# Varying a minibinder against Mini-ribonuclease 3

An isoleucine on a helix of Mini-ribonuclease 3 from Dialister hominis lay against three side chains of a 71-residue minibinder, drawn from both of the binder's helices.

Target sequence: MDALTLAYIGDVCWSFFIRKALIDTGIYNVQILNSLASEMVSAKWQSRILFDIMELLSDRELKVCKRARNTHSNVPKSATVEEYRESTAFEALIGYLYLSGQTERQNFIMDRGLRFLAEEMNDEG

Starting binder: LSVRQRMGIVTAKLNKVIAKINEVVAQIAAAEAAGESKKVLRRLRRKFRRLIKQLRELIMELFRLQFEYNN

The predicted pose of the binder on its target:
Amino acid sequence: MDALTLAYIGDVCWSFFIRKALIDTGIYNVQILNSLASEMVSAKWQSRILFDIMELLSDRELKVCKRARNTHSNVPKSATVEEYRESTAFEALIGYLYLSGQTERQNFIMDRGLRFLAEEMNDEG
Amino acid sequence: LSVRQRMGIVTAKLNKVIAKINEVVAQIAAAEAAGESKKVLRRLRRKFRRLIKQLRELIMELFRLQFEYNN
Repeated sequence: MDALTLAYIGDVCWSFFIRKALIDTGIYNVQILNSLASEMVSAKWQSRILFDIMELLSDRELKVCKRARNTHSNVPKSATVEEYRESTAFEALIGYLYLSGQTERQNFIMDRGLRFLAEEMNDEG
Repeated sequence: LSVRQRMGIVTAKLNKVIAKINEVVAQIAAAEAAGESKKVLRRLRRKFRRLIKQLRELIMELFRLQFEYNN
């Protein structure tokens, strides 16, 4: 399956996971949810998560990330070329695990991503 | 304090910050409707951003505690 197609669905999986995690804390105001979620799902933070979890990945998972990182696409104005490539790789990993039915592995990776955000996002504030 | 007790304390603080955010959102809406100056709106929006930062910090602490509780 094409790496951009994997990232397409992985973007949705990650966004859903993050937004649900926020709602589960008791936040129901859409303006507040949008403000919090936009940073958590950004290419910047997806790139950092991928770097943090890379040593946990299998050879096949690493190949998925490498193929996605090398795939041609337009770079959004709000991200560097390198951050965009890394974020695409992270999303492709999530999409691969989703479409291959690896539900427990997908949840493990997304939980480690959320853990990384919880530990690291406020340290820059 | 147990992890569950610490989660309760953070949740109480989170609810207080949410209440303050709701007040600022209402103040911004009222200021816009009244045609208040750009200075007044800028001050209110700055307060909103500070409160959102506080809320984010509490949310991240709650997530850290949830991971501690589950492990």

That residue, target I32, met binder I21, I52 and L55. The binder's second helix continued across a largely nonpolar surface that included target L22, L36, M40 and L114. Every structure and binding change described here was predicted by a computational model, and none was observed in an experiment.

Mutant 1. N22E changed a first-helix asparagine that grazed target N29. Predicted binding improved greatly over the start, and the mutation was carried forward. The glutamate also only grazed N29, so the contacts did not explain the gain.

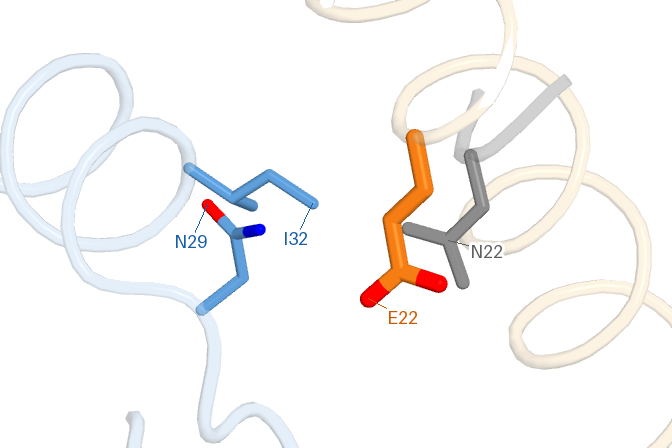
N22E near target N29 and I32, with the old side chain gray, the new one orange and target residues blue. In every panel, a dashed line is a polar contact in that particular model; a bond that most other predictions lack is treated as absent in the text.

Mutant 2. F48T and L55I altered the second helix, where F48 brushed target S35 and L55 rested on target L36. Per the model, binding moved downward from the best design so far. T48 made no lasting contact, I55 lay against target I32, and binder I52 lost target I32 and S35. Either mutation could have unsettled the local packing.

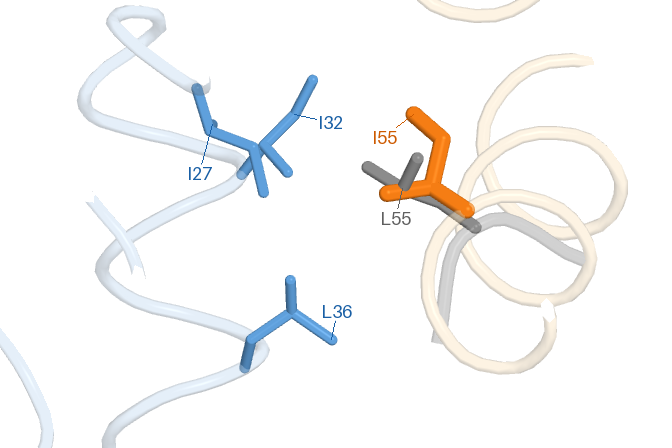
L55I with target I27, I32 and L36.

Mutant 3. M60W enlarged a methionine nestled among target M40, A118, M121 and N122. The prediction was that binding would be severely compromised. Tryptophan kept those partners and hydrogen-bonded to N122, but binder R56 lost its salt bridge to target E39, and binder E57 lost N122. The rigid ring probably displaced its neighbors where a flexible chain had fitted.

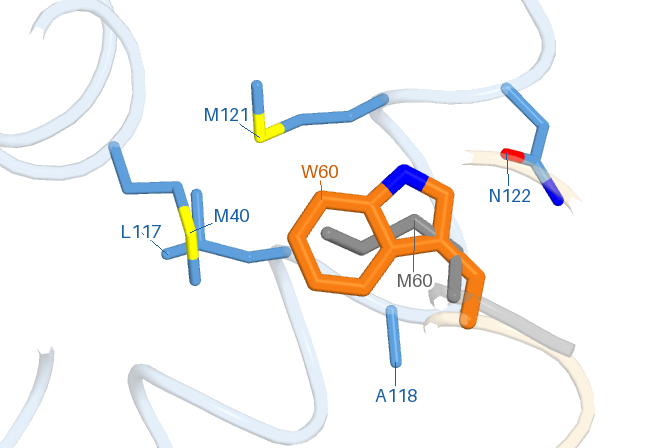
M60W among target M40, A118, M121 and N122.

Mutant 4. R56Y replaced the arginine that lay on target L36 and paired with target E39. For modelled binding, this was strongly detrimental. Tyrosine touched target L36 and M121 but could not form the salt bridge, suggesting that positive charge mattered more here than added packing.

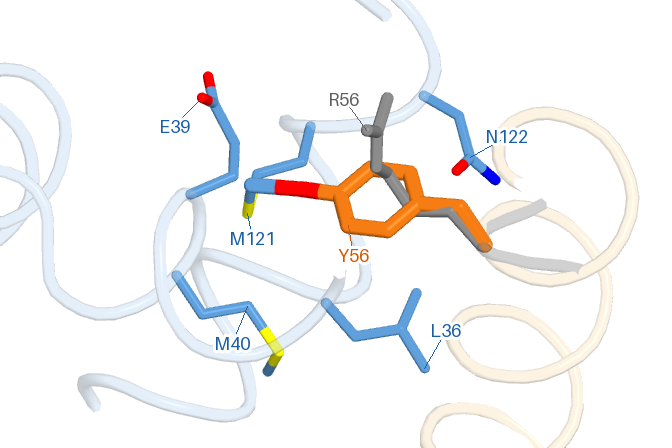
R56Y with target L36, E39 and M121.

Mutant 5. I18W and F67V changed one residue in each helix: I18 lightly touched target I27 and I32, while F67 covered target L114 and R115. Binding was predicted to be far worse than for the best design so far. The model could not place the binder reliably, leaving no contacts to interpret and no way to divide the blame.

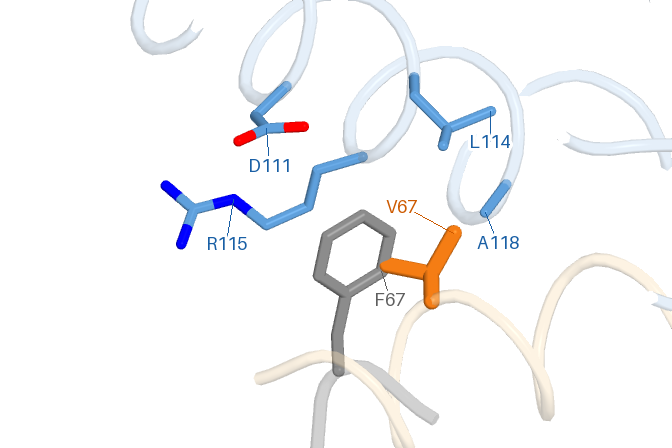
F67V with target D111, L114, R115 and A118.

Mutant 6. F48H put a smaller, more polar ring in place of the phenylalanine that skimmed target S35. Predicted binding deteriorated sharply. Histidine held no stable contact, binder I52 lost S35, and binder L55 picked up target I32. The phenylalanine may have supported the packing around it despite touching little itself.

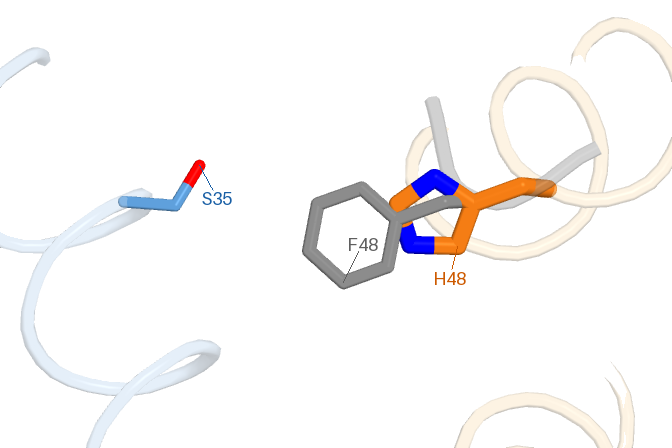
F48H beside target S35.

Mutant 7. F48N exchanged the same phenylalanine near target S35 for a small amide. Computed binding fell far below that of the best design so far. Asparagine found no steady partner, and binder I52 came away from target I32 and S35. Together with the histidine and threonine mutants, this suggested a need for nonpolar bulk at position 48.

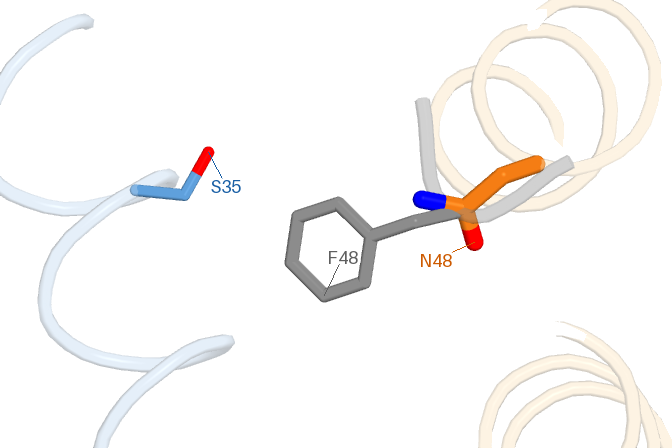
F48N beside target S35.

Mutant 8. I18G removed the side chain that just reached target I27 and I32. The model expected binding to be badly compromised. Binder I52 lost target S35 and binder I59 lost target T25, although some contacts formed elsewhere. Glycine favors flexibility, so it may have loosened the first helix and shifted the second.

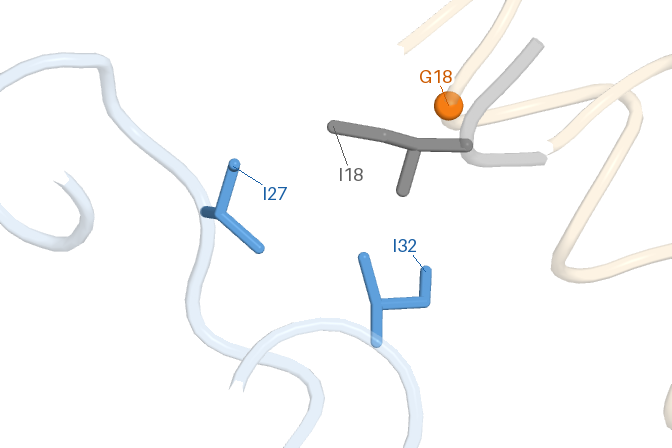
I18G with target I27 and I32.

Mutant 9. E57K and F63W came together. E57 had touched target N122 and made a backbone hydrogen bond with it, while F63 sat among target A21, L22, T25 and L114. The pair was beneficial for predicted binding, and both mutations were kept. K57 still touched N122, without the hydrogen bond, and W63 added target M40 and A118 to the old partners. The larger ring plausibly filled this nonpolar patch better, but neither mutation was tested alone.

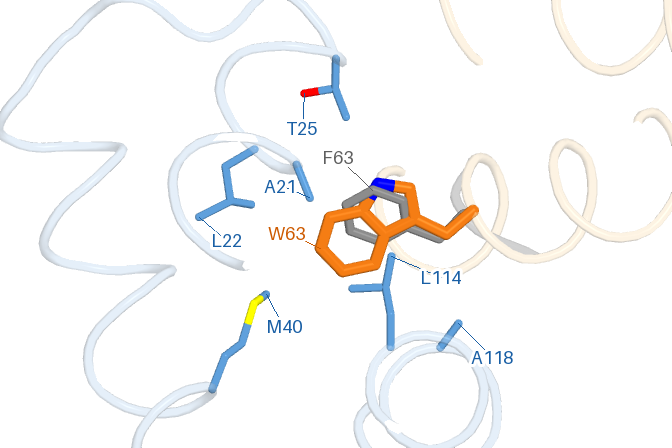
F63W among target A21, L22, T25, M40, L114 and A118.

Mutant 10. I18T and I21A trimmed two first-helix isoleucines that rested on target I27 and I32, respectively. Predicted binding was better than for the best design so far, and both were carried forward. T18 grazed those target residues, and binder A21 stayed on I32. Binder E22, F48 and I52 gained packing against target N29, I32 and L36, respectively, while some other contacts lapsed. Less bulk may have let the helices settle differently.

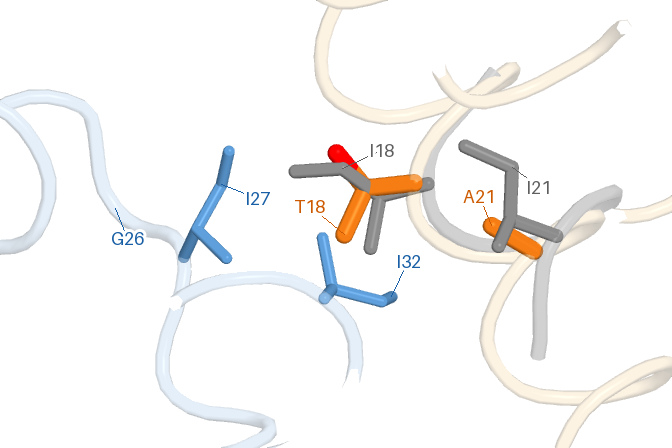
I18T and I21A with target G26, I27 and I32.

Mutant 11. T18I restored isoleucine where threonine brushed target I27 and I32, and R56K replaced the arginine now contacting target E39 and M121. Predicted binding persisted about unchanged, and neither mutation was adopted. I18 leaned on I27, while K56 lost M121 but kept the salt bridge. Both swaps may have been harmless, or their effects may have cancelled.

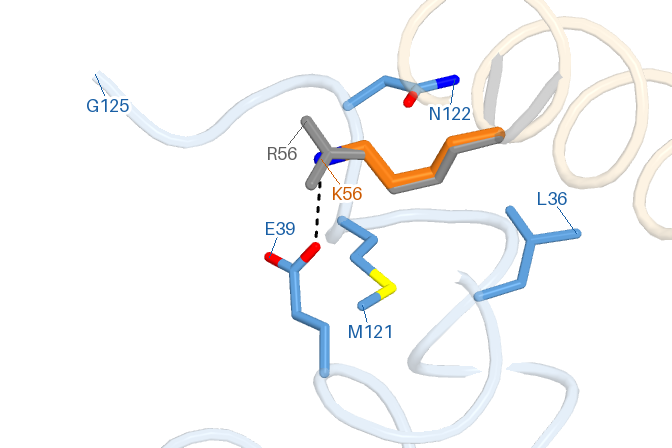
R56K with target L36, E39 and M121.

Mutant 12. W63R and F67D put charges in place of two aromatics. W63 had touched target A21, L22, M40 and L114, and F67 had touched target L114 and R115. Per the model, binding moved downward. R63 formed a salt bridge with target D111 and D67 with target R115, but much of the nonpolar packing vanished. Ion pairs compete with water and probably could not repay that loss.

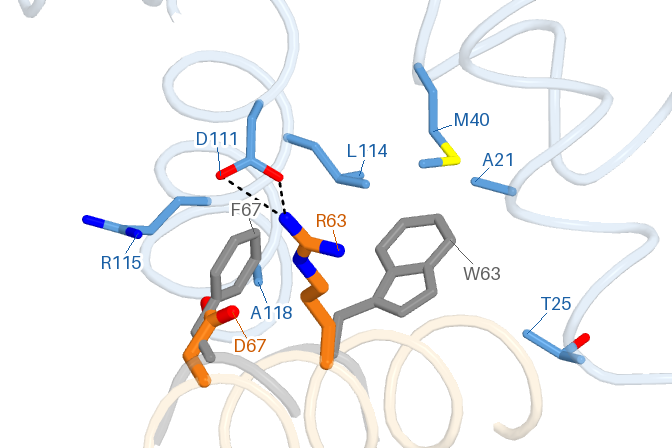
W63R and F67D with target M40, D111, L114 and R115.

Mutant 13. I52F enlarged a residue lying on target I32, S35 and L36, while F67A removed the ring over target L114 and R115. Binding was expected to be compromised. F52 no longer touched I32, nor did binder A21, and A67 had no lasting contact. Packing thinned at both ends of the interface, so either mutation could have been responsible.

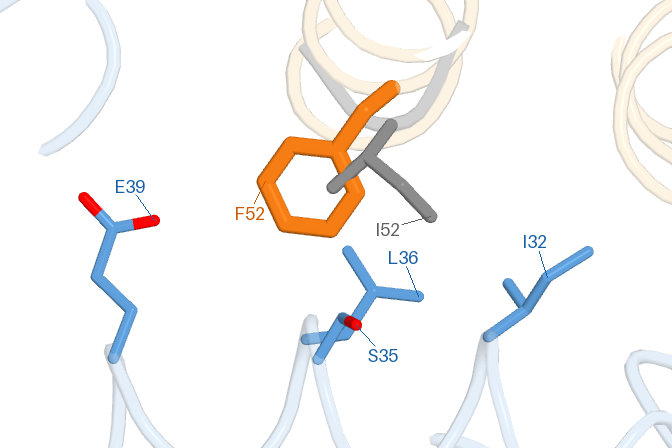
I52F with target I32, S35, L36 and E39.

Mutant 14. Q5E added a negative charge early in the first helix, where glutamine had no regular contact with the target. For predicted binding it was neutral, and it was not kept. Glutamate made no steady contact either, and was probably too distant to matter.

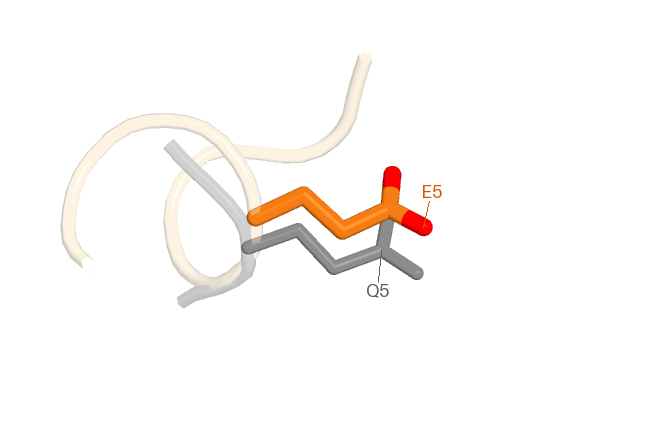
Q5E, with no target residue close enough to be drawn.

Mutant 15. R56K, this time alone, changed the arginine that paired with target E39 and touched target M121. Computed binding roughly equalled that of the best design so far, so arginine stayed. Lysine again preserved only the salt bridge, which, given the tyrosine result, pointed to charge as the useful feature. It also implied that T18I had made little difference in mutant 11.

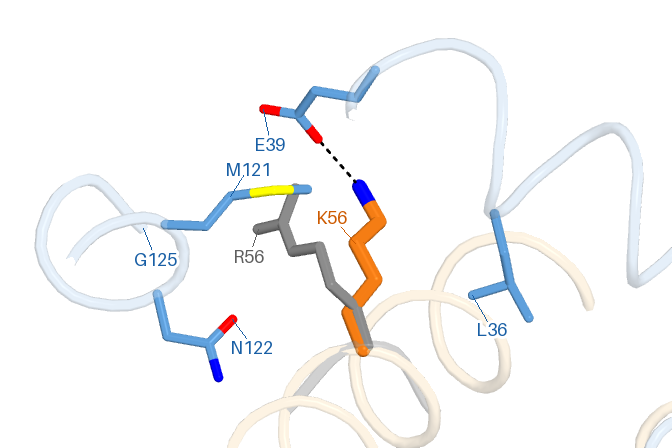
R56K near target E39, M121 and N122.

Mutant 16. A21Y and F67A changed the binder alanine on target I32 and the phenylalanine on target L114 and R115. Predicted binding deteriorated greatly. Y21 still touched I32, but binder E22, V25 and F48 lost their packing against target N29, Q31 and S35, respectively, and A67 scarcely reached R115. Tyrosine may have wedged the surfaces apart, though its effect could not be separated from that of F67A.

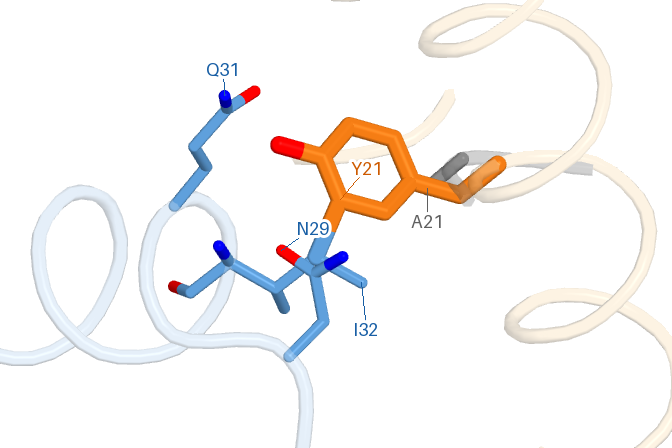
A21Y with target N29, Q31 and I32.

The best design overall was mutant 10, which carried I18T, I21A, N22E, E57K and F63W. It was predicted to bind far better than the start, with a confidently modelled interface.

Final sequence: LSVRQRMGIVTAKLNKVTAKAEEVVAQIAAAEAAGESKKVLRRLRRKFRRLIKQLRKLIMELWRLQFEYNN

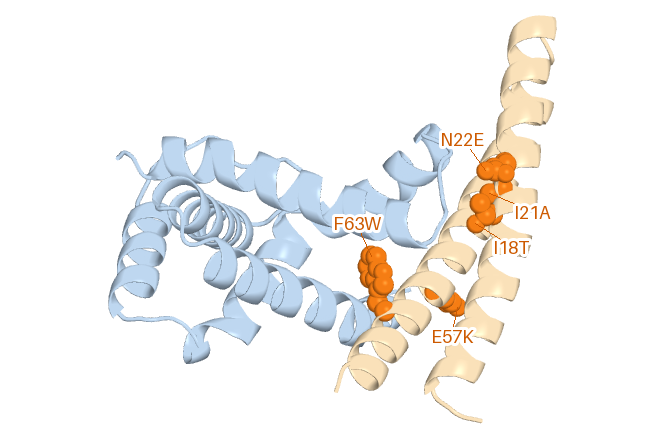
The final complex, with the target pale blue, the binder pale orange and side chains that differ from the start as orange spheres.

For this target, the predictions favored a second helix that carried most of the interface on a nonpolar face. Binder F48 and I52 covered target I32 and S35, binder I59 met target L22 and L36, and the flexible M60 fitted between target M40 and M121. Aromatics at binder positions 63 and 67 covered the patch around target L114, while either arginine or lysine at 56 supplied a charge for target E39. On the first helix, the favored combination was glutamate at 22, alanine at 21, and threonine or isoleucine at 18.

The predictions argued against glycine at binder position 18, smaller polar residues at 48, tyrosine at 56 and tryptophan at 60. With less certainty, because the mutations came in pairs, they also disfavored aromatics at 21 or 52, removing the ring at 67, and trading the aromatic packing at 63 and 67 for salt bridges.